User: The target is a KTSC domain-containing protein from Pontibacter: MNLNQFNRQPLEQRTDLILRHGTYLAVRYRSQYVIRLYHFNSFFAEVWFEPRRDRFVLARSLCNHTGLHPYLDQVNISDILQQ

The starting nanobody, numbered sequentially along its chain, is: EVQLVESGGGLVQPGRSLTLSCAASGFTVSYFAMGWYRQAPGKQRELVAAILSDVTKYADSVKGRFTISRDNAKNSIYLQMNSLRPEDTALYYCARETTGGFSDFGVWGQGTQVTVSS

In silico complex, binder last:
């Protein structure tokens, strides 16, 4: 599944694809959200979880390097990019 | 609504094996970091094993003897415990971690007792 096919999926499908088949890389925290970074197929994706409501609220592909900046101290980006 | 139910504990002789099971309801186990923790009398609760995606982690004291696994179809996780020792005696808890990685404590089961004694 390429990026365009992924982006056409509904939220529940995008979330399920990433959580079941993605490779977990890192986590960050923002306000009430836990945000996990995954690598899926050929692109990076975030899944946003709201612990207070026990639900996933966002699953999005990252289109550029700026989306990876919050994670640089947790992951070896060189190793990920060589994949 | 979210529940974790452990089973499979018991009294066993040193050197024997046990398999612990944890059935989850109200959520999908593959979506979260899941772990096994244990607490011996008079000690703090400690992480034994955890699984998130394809990543597993183990306490040093159990590496090579214990294996965590996940069955998505049964919405369950397991702990295979081999070569059991008296120091493995503890109340074993299944847990779902909710804030990322392998370090947060969100949802807990009631525990299942494992006693290793001759």
């Amino acid at each position: 599944m390429n990026l365009n096919q992924f982006n056409r999926q509904p939220l529940e499908q995008r979330t399920d694809l990433i959580l079941r088949h993605g490779t977990y890389l890192a986590v960050r925290y923002r306000s009430q959200y836990v945000i996990r970074l995954y690598h899926f197929n050929s692109f990076f994706a975030e899944v946003w979880f709201e612990p207070r409501r026990d639900r996933f609220v966002l699953a999005r592909s990252l289109c550029n390097h700026t989306g990876l900046h919050p994670y640089l101290d947790q992951v070896n980006i060189s190793d990920i990019l060589q994949q | 609504e979210v529940q974790l139910v452990e089973s499979g504990g018991g009294l066993v002789q040193p050197g024997r094996s046990l398999t612990l099971s944890c059935a989850a309801s109200g959520f999908t186990v593959s979506y979260f970091a899941m772990g096994w923790y244990r607490q011996a009398p008079g000690k703090q609760r400690e992480l034994v094993a955890a699984i998130l995606s394809d990543v597993t982690k183990y306490a040093d004291s159990v590496k090579g003897r214990f294996t965590i696994s996940r069955d998505n179809a049964k919405n369950s996780i397991y702990l295979q415990m081999n070569s059991l020792r008296p120091e493995d005696t503890a109340l074993y808890y299944c847990a779902r971690e909710t804030t990322g990685g392998f370090s947060d404590f969100g949802v807990w089961g009631q525990g299942t007792q494992v006693t290793v004694s001759s």

Model: The structures and binding effects here, however plausible, are predictions rather than measurements.

User: Binder Thr28, in CDR1, grazes target Arg20. Tell me whether Thr28 to Ala affects binding.

Model: It doesn't appear to: predicted binding is about the same. Alanine also just brushes that arginine, suggesting threonine adds little. The starting sequence remains the working design.

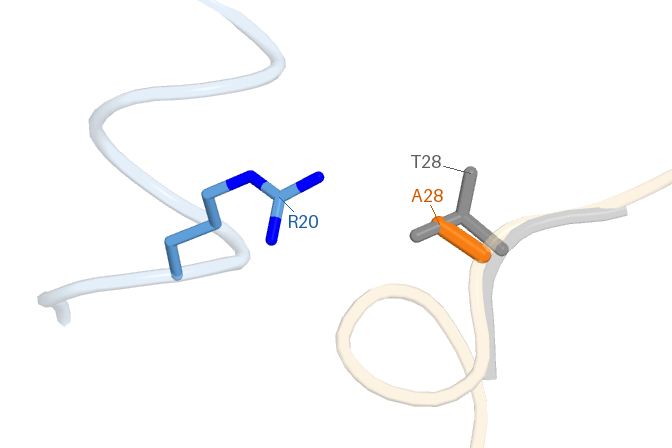
Thr28 to Ala near target Arg20, with the old side chain gray, the new one orange and target residues blue. Dashes in these pictures mark polar contacts in a single prediction; only those that persist from model to model count as bonds in the text.

User: Binder Leu52, in CDR2, rests against target Tyr24. True or false: Leu52 to Thr would boost affinity.

Model: False; predicted affinity goes down, and no reliable binding arrangement emerges. Shorter, more polar threonine probably covers the aromatic ring less well. Leucine stays.

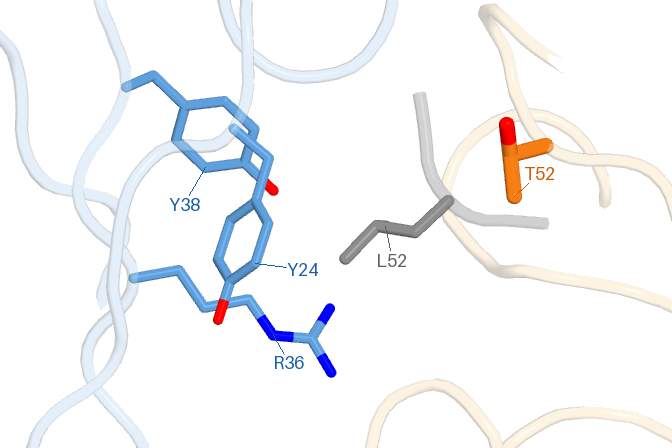
Leu52 to Thr, with target Tyr24, Arg36 and Tyr38.

User: Binder Gly100, in CDR3, skims target Tyr24, Val27, Tyr29, Val34 and Arg36. Does Gly100 to Leu improve complementarity?

Model: No, modelled binding is essentially unchanged. Leucine meets target Val34 and makes a backbone hydrogen bond with target Tyr29, while binder Leu52 and Phe102 gain contact with target Arg36. Losing glycine's flexibility may offset these gains. Glycine stays.

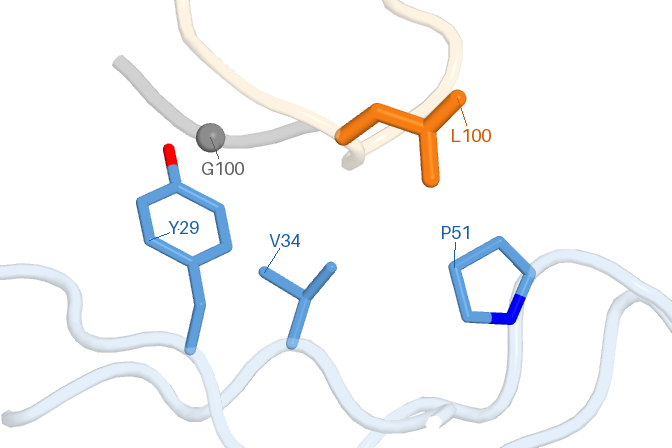
Gly100 to Leu, with target Tyr29, Val34 and Pro51, and the old binder overlaid on the new pose.

User: Binder Thr98, in CDR3, lightly touches target Phe49 and Pro51. Is Thr98 to Ile predicted to strengthen or weaken binding?

Model: It is predicted to strengthen it, and joins the working design. Isoleucine only grazes target Pro51, so contacts don't explain the gain, though a nonpolar side chain may suit these hydrophobic neighbours.

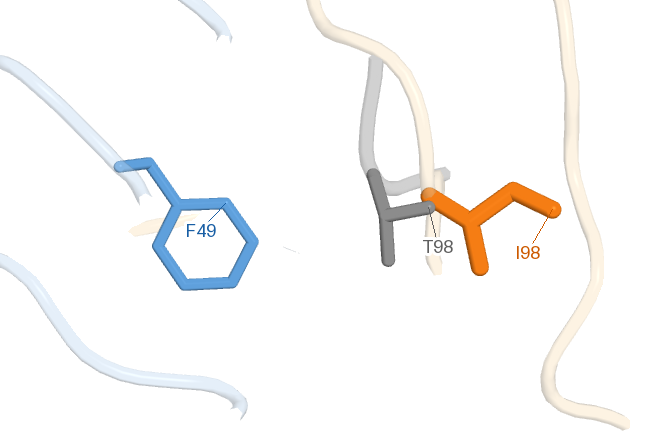
Thr98 to Ile, with target Phe49.

User: Binder Gly101, in CDR3, just reaches target Tyr24. Characterise the outcome of Gly101 to Asp.

Model: Improved predicted binding, so the substitution carries forward. Aspartate lies against target Tyr29 and hydrogen-bonds to it, which plausibly outweighs the loss of binder Thr99's backbone hydrogen bond with that tyrosine.

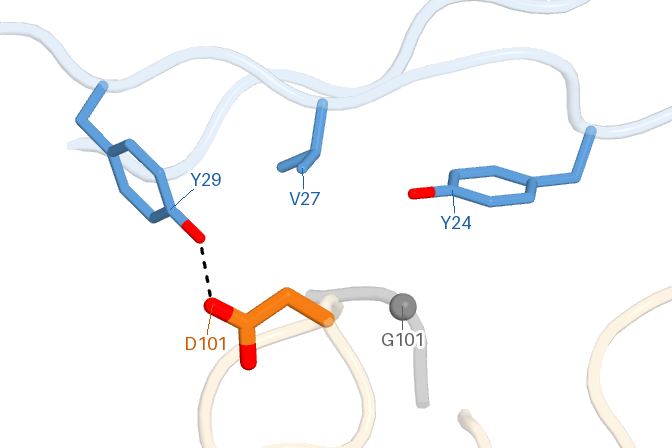
Gly101 to Asp, with target Tyr24, Val27 and Tyr29.

User: Binder Ser30, in CDR1, brushes target Leu19 and Arg20, while binder Asp101 holds target Tyr29. I'm curious whether Ser30 to Asp with Asp101 to Asn binds more firmly than the working design.

Model: No, far less firmly in the prediction, so neither is kept. Binder Asp30 gains packing and a salt bridge with target Arg20; binder Asn101 keeps the hydrogen bond to target Tyr29 but loses the packing. These contacts hardly explain so large a drop, and neither substitution is isolated.

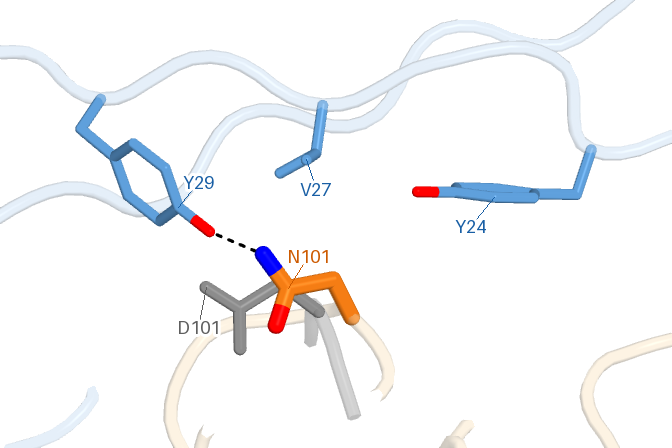
Asp101 to Asn, with target Tyr24, Val27 and Tyr29.

User: Binder Leu52 leans on target Tyr24, and CDR3's Thr99 grazes target Val34. Tell me whether Leu52 to Asp with Thr99 to Glu affects binding.

Model: It seems to: predicted binding weakens sharply, with no convincing placement on the target. Carboxylate may be a poor replacement for leucine against the ring, but the glutamate could also contribute. Both are dropped.

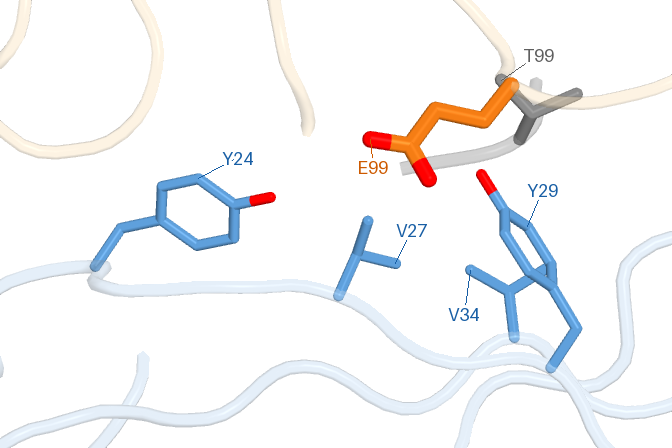
Thr99 to Glu, overlaid on the earlier pose, with target Tyr24, Val27, Tyr29 and Val34.

User: Binder Phe32, in CDR1, sits against target Phe49 and Phe56; binder Gly100 skims target Val34 and Arg36. True or false: Phe32 to Tyr with Gly100 to Asn would boost affinity.

Model: False; computed affinity falls steeply, and the binder's position becomes uncertain. A hydroxyl may fit badly among those nonpolar rings, although asparagine's effect cannot be separated out. Neither is kept.

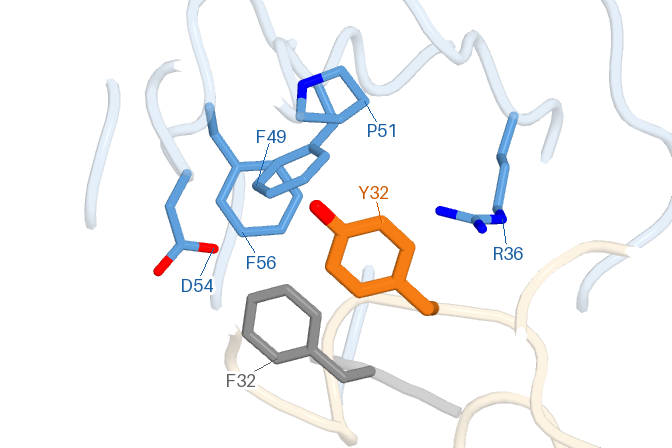
Phe32 to Tyr, with target Arg36, Phe49, Pro51, Asp54 and Phe56.

User: Binder Ser103, in CDR3, has no consistent target contact. Does Ser103 to Gly improve complementarity?

Model: No, predicted binding worsens. Glycine makes no lasting contact either, and binder Asp101 loses its packing against target Tyr29, perhaps because the loop loosens. Serine stays.

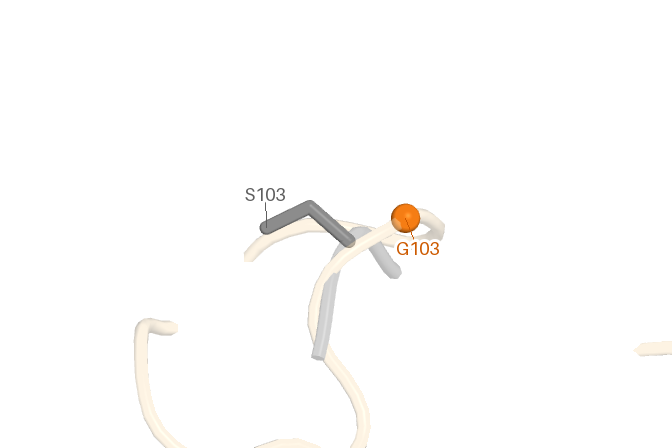
Ser103 to Gly, with no target residue close enough to draw.

User: Binder Asp104 and Gly106, also in CDR3, lack stable target contacts. Is Asp104 to Ser with Gly106 to Thr predicted to strengthen or weaken binding?

Model: Predicted to strengthen it, so both enter the working design. Neither new residue steadily touches the target, but the binder shifts. Its Tyr31, Leu52 and Ile98 gain packing against target Arg20, Arg36 and Phe49, respectively. Binder Glu97 loses a salt bridge to target Arg36, and binder Asp101 loses its hydrogen bond and packing with target Tyr29. The pair may reshape the loop favourably, though neither earns the credit alone.

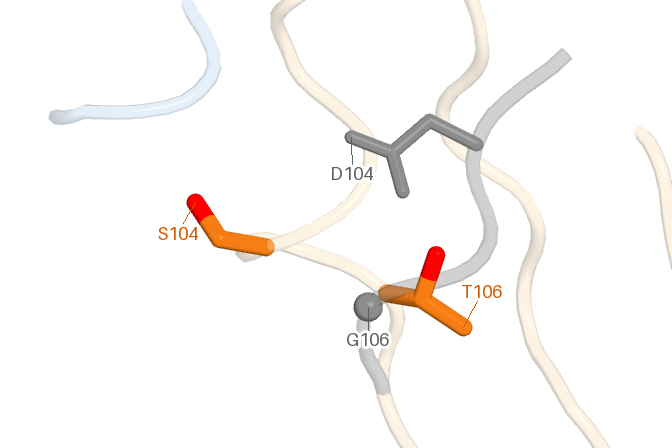
Asp104 to Ser and Gly106 to Thr, with the old binder overlaid on the new pose and no target residue close enough to draw.

User: Binder Ile98 now nestles against target Phe49 and Pro51. Characterise the outcome of Ile98 to Tyr.

Model: Severely impaired binding is predicted. Tyrosine keeps the packing with target Phe49 but not Pro51, so its long, flat side chain probably fits less well than compact isoleucine, which stays.

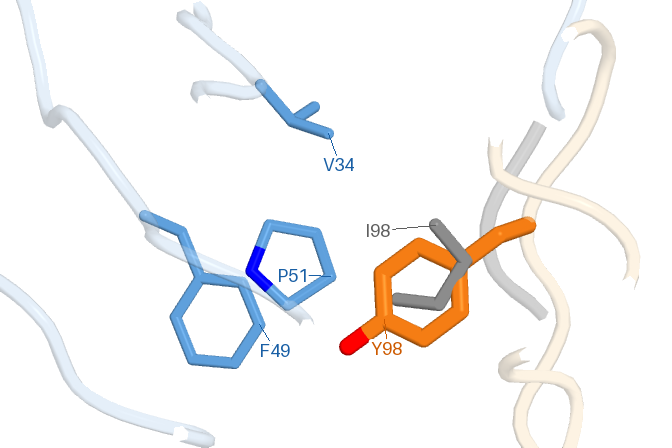
Ile98 to Tyr, with target Val34, Phe49 and Pro51.

User: Binder Gly100 now grazes target Tyr29, and CDR3's Phe105 presses against target Pro51 and Arg52. I'm curious whether Gly100 to Tyr with Phe105 to Asp holds the target more firmly.

Model: No, much less firmly as modelled, and in a different orientation. Binder Tyr100 meets target Tyr24, while binder Asp105 has no steady partner. Losing phenylalanine's packing and adding bulk in place of glycine could each be responsible. The working design stands.

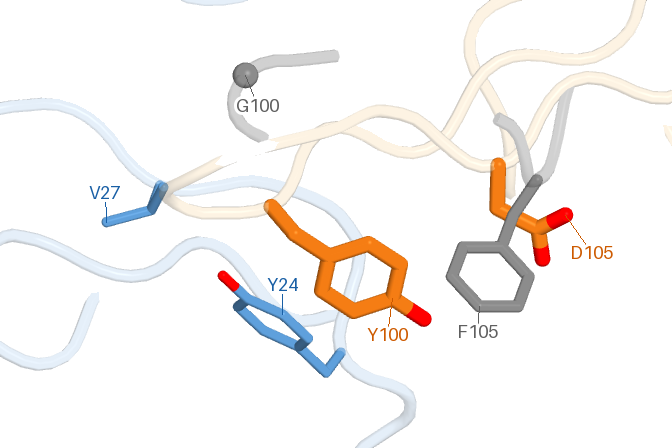
Gly100 to Tyr and Phe105 to Asp, with target Tyr24 and Val27, and the old binder overlaid on the new pose.

User: Binder Ser53, in CDR2, lightly touches target Gly22 and Tyr24. Tell me whether Ser53 to Phe affects binding.

Model: It seems to: computed binding weakens greatly, leaving no dependable complex. In the starting design, serine hydrogen-bonds to target Gly22's backbone, so there is probably little room for a ring. Serine stays.

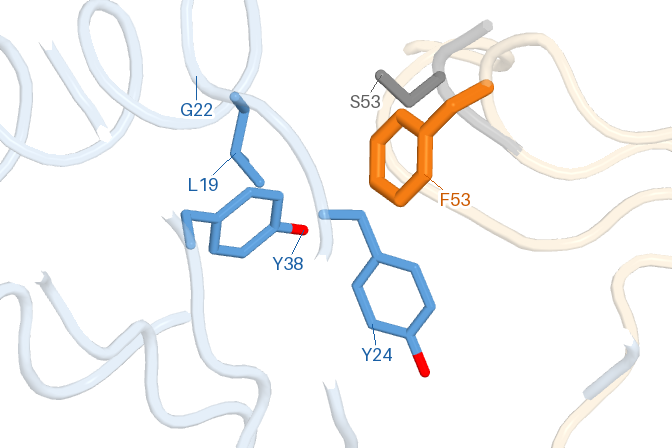
Ser53 to Phe, with target Leu19, Gly22, Tyr24 and Tyr38.

User: Binder Glu97 and Ser103, in CDR3, currently have no persistent target contact. True or false: Glu97 to Asp with Ser103 to Gly would boost affinity.

Model: False; expected affinity goes down, so neither is kept. The new residues also lack steady contacts, while binder Leu52 loses target Arg36, and binder Thr99 and Phe102 lose their respective hydrogen bond and packing with target Tyr29. A looser loop would fit the earlier Ser103 to Gly variant, though aspartate's share is unknown.

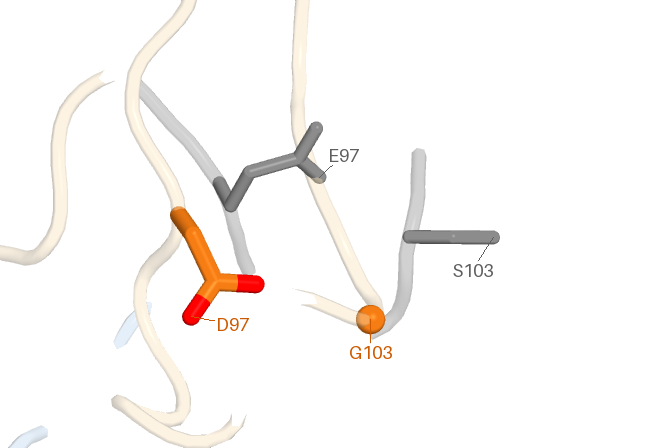
Glu97 to Asp and Ser103 to Gly, with no target residue close enough to draw.

User: Binder Tyr31, in CDR1, contacts target Asp16, Leu19, Arg20 and Phe56, with a hydrogen bond to that aspartate and a backbone one to target Arg36. CDR3's Phe102 lies against target Tyr29, Gln32, Tyr33, Val34 and Pro51. Does Tyr31 to Met with Phe102 to Ile improve complementarity?

Model: No, predicted binding is far worse, without a trustworthy arrangement. Both replacements are hydrophobic, suggesting that ring shape at one or both sites, or tyrosine's hydroxyl, matters. Both rings stay.

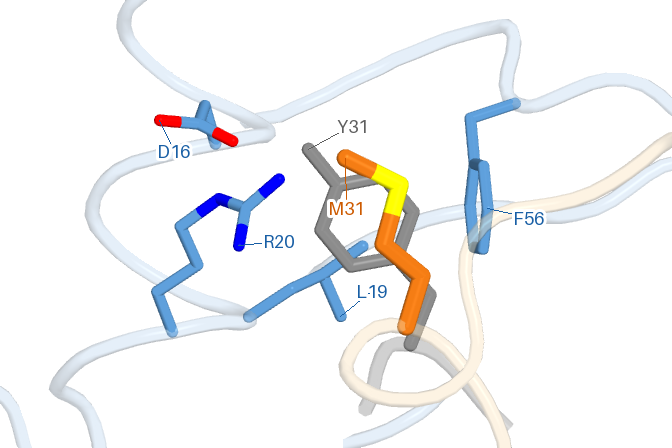
Tyr31 to Met, with target Asp16, Leu19, Arg20 and Phe56.

User: Binder Phe32 still rests on target Phe49 and Phe56. Is the Phe32 to Leu variant predicted to strengthen or weaken binding?

Model: Predicted to weaken it greatly, with no well-defined complex. Leucine probably cannot reproduce the broad contact between aromatic rings, so phenylalanine stays.

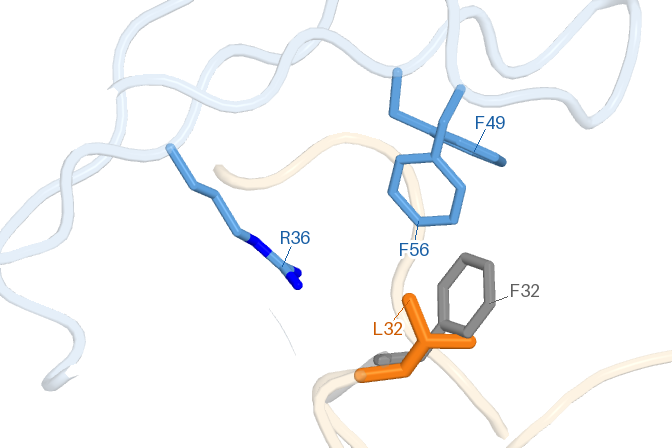
Phe32 to Leu, overlaid on the earlier pose, with target Arg36, Phe49 and Phe56.

User: Which design comes out best, and what does this target want?

Model: The best combines Thr98 to Ile, Gly101 to Asp, Asp104 to Ser and Gly106 to Thr, and is predicted to bind far better than the start: EVQLVESGGGLVQPGRSLTLSCAASGFTVSYFAMGWYRQAPGKQRELVAAILSDVTKYADSVKGRFTISRDNAKNSIYLQMNSLRPEDTALYYCAREITGDFSSFTVWGQGTQVTVSS

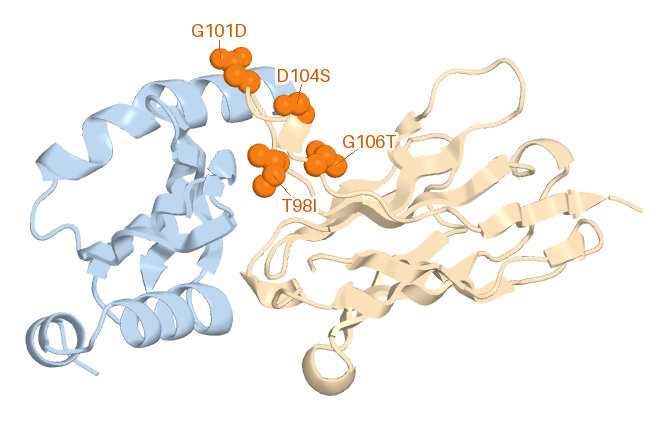
The final complex, with the target pale blue, the binder pale orange and substituted side chains as orange spheres.

The predictions favour a largely aromatic and hydrophobic binding face. Binder Phe32 needs its ring against target Phe49 and Phe56. Branched nonpolar side chains suit binder Leu52, against target Tyr24 and Arg36, and binder Ile98, against target Phe49 and Pro51. Binder Tyr31, Phe102 and Phe105 supply further aromatic packing, though each is replaced only in a paired variant.

Polar contacts complete the modelled interface: binder Tyr31 and Thr99 hydrogen-bond to target Asp16 and Tyr29, respectively, and binder Arg96, never varied, forms a salt bridge with target Asp54.

The predictions also favour binder Ser104 and Thr106 together, perhaps for loop shape. They argue against short polar residues at binder position 52, bulky rings at 53 or 98, and glycine at 103.